# Tuning a nanobody against a Haladaptatus DUF7344 protein

The target is a DUF7344 domain-containing protein from Haladaptatus.

Target sequence: MARDTEDTLYDILLDPSLDDDVYRALASRRRRYAVYALMEWDRVSMDELADVLTGWLYASEYRMATPDDRNRLITELRHEHVHMLRKAGLAGYDSSGDGLVLPELAYPVARLLRWARRNEYPN

Starting nanobody, numbered sequentially along the chain: QVQLVESGGGLVQVGGSLRLSCVVSGSGVSIRDIGWYRQAPGKRREMVADIINGSYTEYAGSVKGRFTISRDNAKKTSYLQMNNVKPEDTGVYYCRLGPFTGYWGQGTQVTVSS

All structures and binding effects here are model predictions, so experiments could tell a different story.

## 1. S30N and E58Q

Together, S30N in CDR1 and E58Q in CDR2 are predicted to diminish binding. In the starting nanobody, S30 shares a backbone hydrogen bond with target E40 and rests against W41, while E58 forms a salt bridge with target R111 and a hydrogen bond with Y107. Glutamine lacks the charge for that bridge, but the mutant cannot be placed reliably on the target, and either mutation could be responsible. The starting design stays.

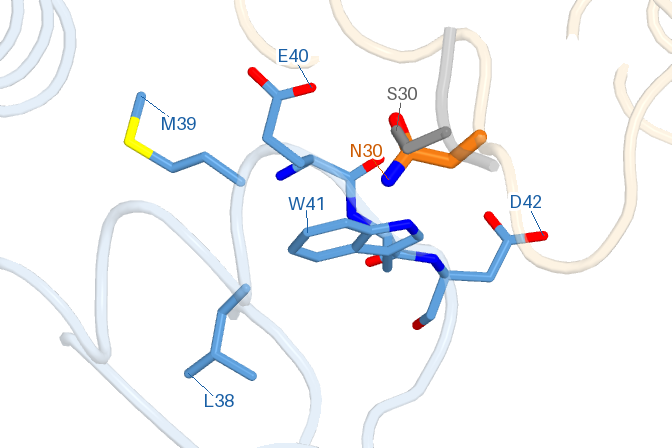
S30N near target E40, W41 and D42, with the old side chain in gray, the new one in orange and target residues in blue. Only one of the repeated predictions is pictured each time, with dashes for its possible hydrogen bonds; the text counts only contacts that most of the models share.

## 2. T101S

T101S, in CDR3, leaves predicted binding about level. Serine keeps the hydroxyl, and both the backbone and side-chain hydrogen bonds to target E40 survive. Threonine's extra methyl group seems to matter little, and the mutation is not kept.

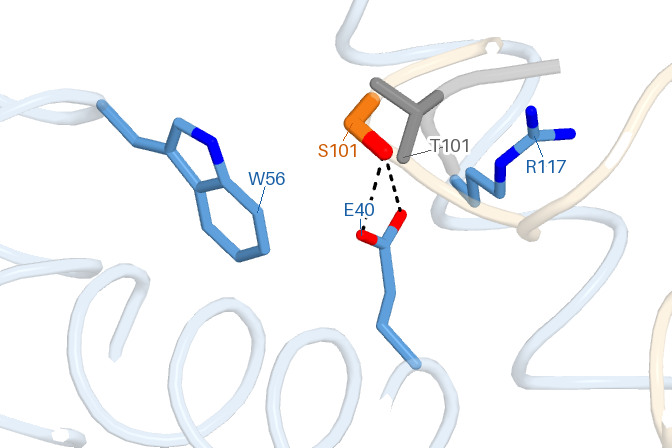
T101S beside target E40, W56 and R117.

## 3. S30T and F100P

The mutant with S30T and F100P is expected to be a much weaker binder, and is dropped. In CDR3, F100 lies against target Y36, E40, W56, R117 and P122, with backbone hydrogen bonds to E40 and R117. Proline has neither an aromatic ring nor a backbone NH to donate. That could hurt, though S30 changes too, and no dependable pose emerges to separate the effects.

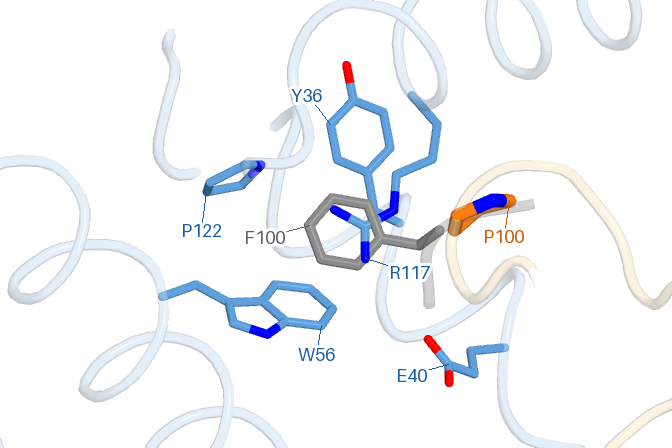
F100P among target Y36, E40, W56, R117 and P122.

## 4. Y56D and T101L

Y56D with T101L scores far below the starting design, which stays. The nanobody's Y56, in CDR2, covers target A106, Y107 and A110 and hydrogen-bonds to the backbone of L105 and Y107. Aspartate puts a short, charged group on this largely nonpolar patch, while leucine at 101 removes the hydroxyl that bonds to target E40. The mutant's position on the target is uncertain.

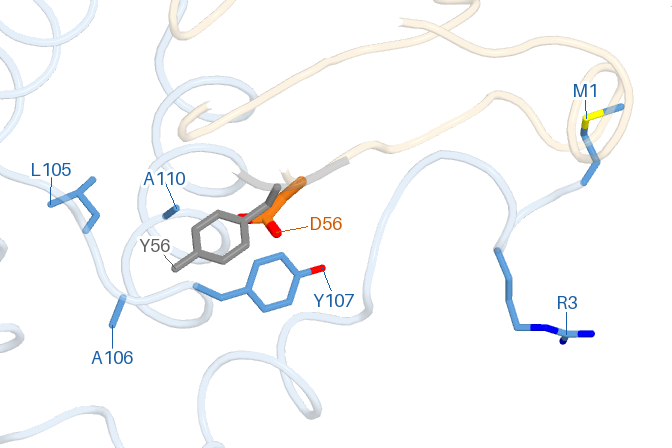
Y56D next to target L105, A106, Y107 and A110.

## 5. R32S and Y56F

Combining R32S with Y56F is predicted to diminish binding, so neither is kept. R32 reaches from CDR1 to hydrogen-bond with the backbone of target L38 and W41 and to lean on L102. Serine is probably too short for this, and phenylalanine at 56 keeps the ring but loses its hydroxyl. With no trustworthy pose, either loss remains a plausible cause.

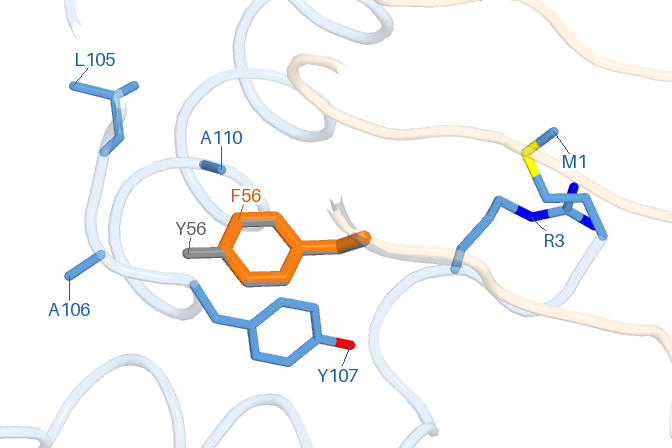
Y56F alongside target L105, A106, Y107 and A110.

## 6. T57D

T57D, in CDR2, scores about the same as the starting design. This position bonds to target M1 and R3 backbone to backbone, which aspartate does equally well. It adds contact with target A2, and nanobody Y37 gains a hydrogen bond to target R118, but nanobody R96 also nears that like-charged arginine. T57 stays.

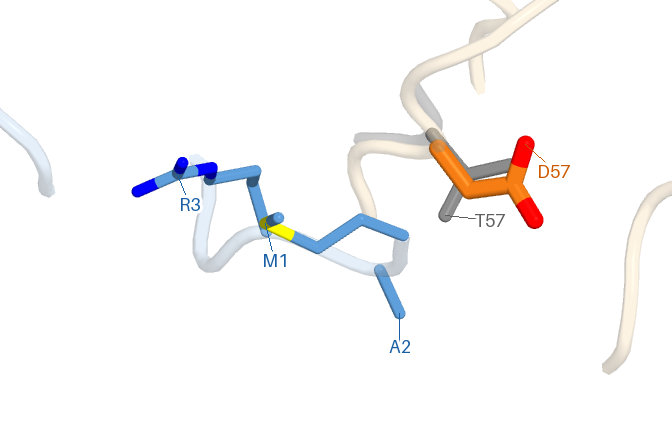
T57D by target M1, A2 and R3.

## 7. F100I and T101Y

The CDR3 pair F100I and T101Y is predicted to boost binding. The contacts do not explain why. Isoleucine touches only target E40, giving up phenylalanine's wider packing and its backbone hydrogen bonds. Tyrosine loses threonine's bonds to E40 without finding a lasting partner, and nanobody R96 moves near the like charge of target R118. Both mutations carry forward in what is now the best design so far.

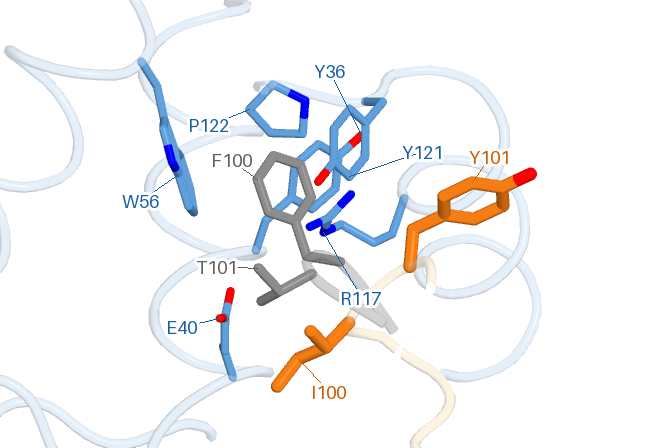
F100I and T101Y with target Y36, E40, W56 and R117.

## 8. G98D and I100F

Adding G98D and I100F gives a mutant expected to be a stronger binder. Glycine 98, in CDR3, had no stable contact, whereas aspartate forms a salt bridge with target R118, on a helix that also carries R114 and R117. The restored phenylalanine touches target W41 as well as E40, while nanobody V29 meets W41 and P99 meets E40. Charge pairing and extra packing may both contribute, and the pair is kept.

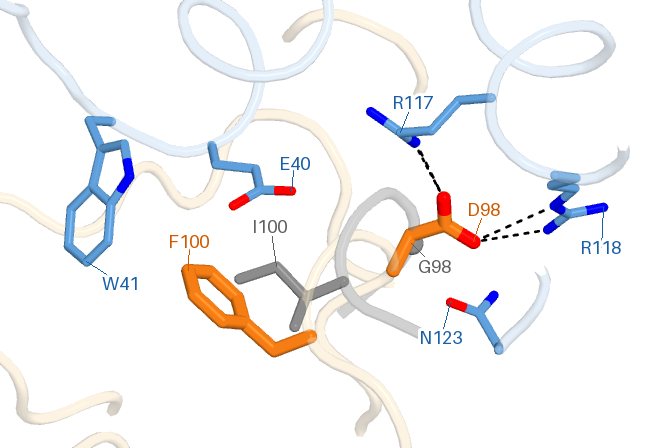
G98D and I100F near target E40, W41, R117 and R118.

## 9. G28L and I52V

G28L with I52V scores far below the best design so far and is discarded. In CDR1, leucine loses glycine's backbone hydrogen bond to target D42 and only grazes W41 and D42. In CDR2, the shorter valine still meets target R111 and R114 but no longer reaches A110. Nanobody Y56 also loses A110, and F100 loses target W41. The mutations may be loosening separate parts of the interface.

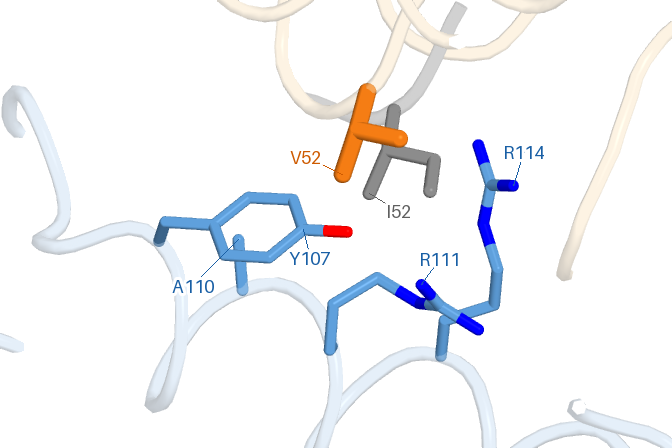
I52V facing target A110, R111 and R114.

## 10. D33S and Y59F

D33S in CDR1 and Y59F in CDR2 are together predicted to diminish binding sharply, and neither carries forward. Nanobody D33 only brushes target M39, and serine has no consistent contact. Position 59 skims target T5 with either ring. Such small contact changes do not account for the drop, although losing a negative charge could matter against an arginine-rich surface.

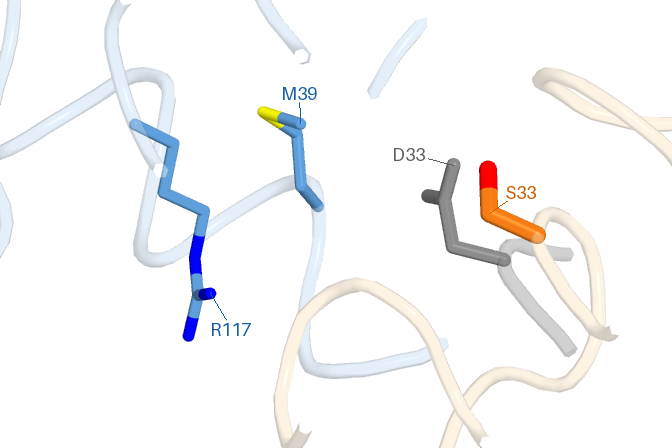
D33S near target M39 and R117.

## 11. S30I and S55G

With S30I and S55G, the nanobody is expected to be a much weaker binder, so both serines stay. Isoleucine brings a branched, nonpolar group to the spot beside target E40 and W41. Glycine, in CDR2, removes the hydroxyl that bonds to target E104 and may loosen the backbone that pairs with M1. No convincing bound arrangement is found.

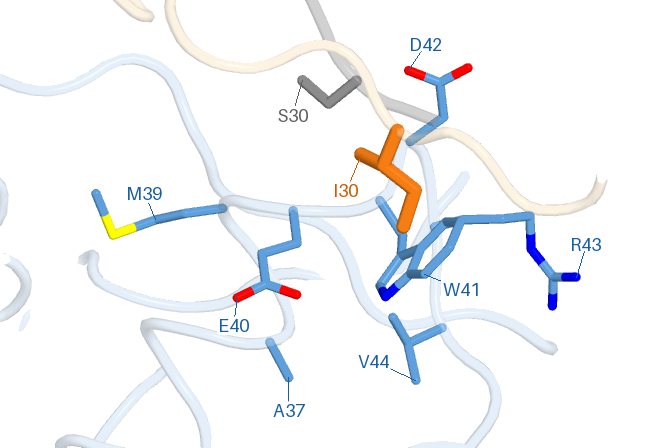
S30I, laid onto the earlier design's pose, near target E40, W41 and D42.

## 12. Y56D and Y59F

Y56D paired with Y59F scores far below the best design so far, lacks a reliable pose and is set aside. Nanobody Y59 hardly meets target T5, whereas Y56 covers target L105, A106, Y107 and A110. Losing that ring is the more obvious suspect, as in mutant 4. However, Y59F also appeared in the low-scoring mutant 10, so it cannot be assumed harmless.

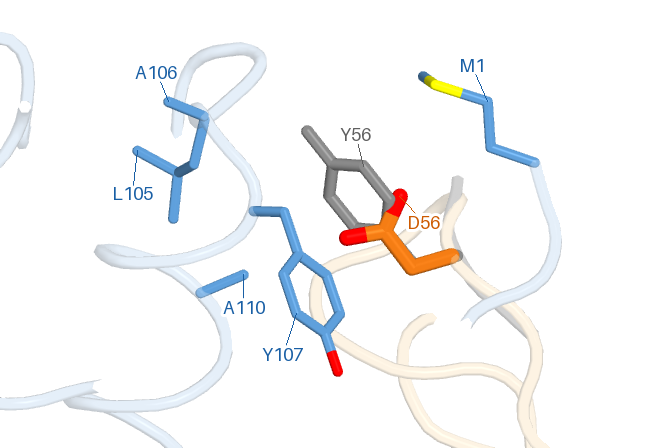
Y56D, laid onto the earlier design's pose, beside target L105, A106, Y107 and A110.

## 13. S30H

S30H alone is predicted to diminish binding greatly and is not kept. Serine's backbone bond to target E40 and contact with W41 give way to an uncertain pose. With nothing else changed, position 30 itself is implicated, perhaps because a larger side chain fits poorly so close to the target's backbone.

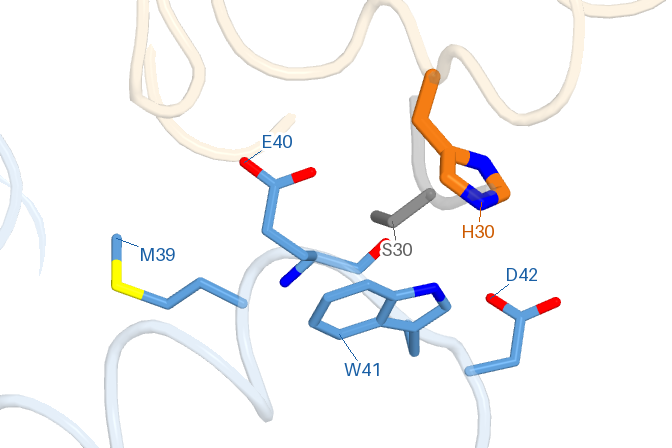
S30H next to target M39, E40, W41 and D42.

## 14. S30T

S30T on its own scores far below the best design so far. Threonine retains the backbone bond to target E40 and the contact with W41, and even adds packing against E40 and D42 and a hydrogen bond to D42. These contacts do not explain the loss. One possibility is that even an extra methyl strains the fit, consistent with the larger residues tried here. S30 stays.

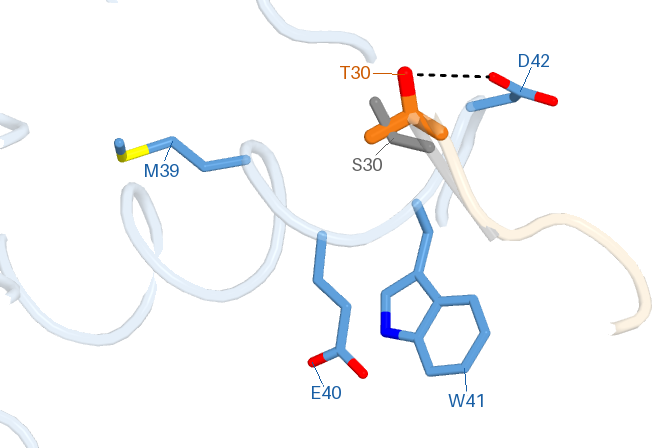
S30T against target E40, W41 and D42.

## 15. G28N and E58D

G28N with E58D leaves predicted binding essentially unchanged. Asparagine preserves the backbone bond to target D42 and adds a hydrogen bond to the backbone of R43. Aspartate, shorter than glutamate, loses the salt bridge to target R111 and the bond to Y107. A gain may be offsetting a loss, or both may be minor. Neither mutation is kept.

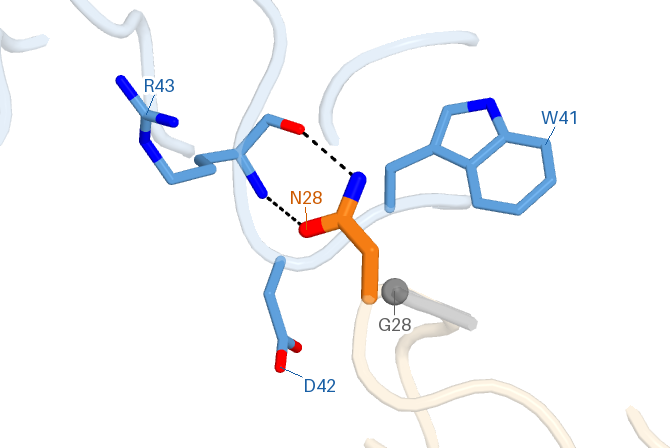
G28N beside target W41, D42 and R43.

## 16. P99L

P99L, in CDR3, is predicted to boost binding and is kept. Leucine still rests on target E40, and its backbone now hydrogen-bonds to R117 and N123. Neighboring F100 trades packing on target E40 and W41 for Y33 and Y36 and gains a backbone bond to E40, while nanobody V29 leaves W41. Removing proline's constraint plausibly lets the loop settle into a better fit.

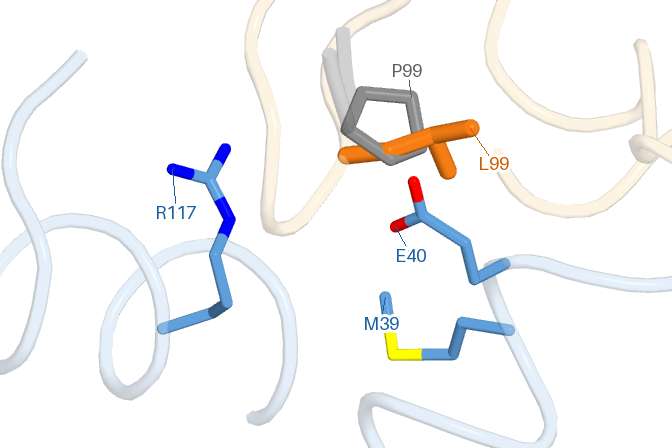
P99L with target M39, E40 and R117.

## What this target wants

The best design overall is mutant 16, which differs from the start by G98D, P99L and T101Y. It is expected to be a much stronger binder than the start, and its interface is modelled with confidence.

Final nanobody: QVQLVESGGGLVQVGGSLRLSCVVSGSGVSIRDIGWYRQAPGKRREMVADIINGSYTEYAGSVKGRFTISRDNAKKTSYLQMNNVKPEDTGVYYCRLDLFYGYWGQGTQVTVSS

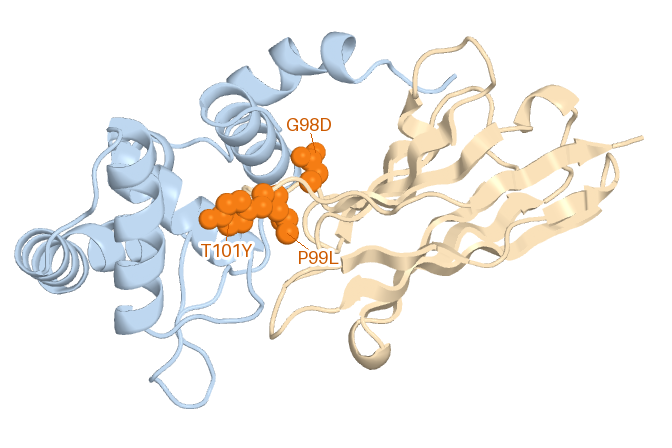
The final complex, with the target in pale blue, the nanobody in pale orange and side chains that differ from the start as orange spheres.

The predictions favor acidic side chains facing the target's arginine-rich helix. In the final model, nanobody D98 forms salt bridges with target R114, R117 and R118, D33 and D50 pair with R114, and E58 pairs with R111. Elsewhere, framework K76 complements target D42.

In CDR3, they favor leucine over proline at 99, followed by aromatic rings. F100 nestles against target Y33, Y36, W56, R117 and Y121, while Y101 now packs against and hydrogen-bonds to target W56. In CDR2, they favor keeping I52 against target A110, R111 and R114, and tyrosine at 56 along target L105 to Y107.

In CDR1, the predictions favor backbone pairing from G28 and S30 to target D42 and E40, with the long R32 reaching the target's backbone nearby. The clearest thing to avoid is enlarging S30, even to threonine. Leucine at 28, proline at 100, shortening R32 or I52, removing D33's charge and replacing Y56 or Y59 also look unfavorable, though each was tried only alongside another mutation.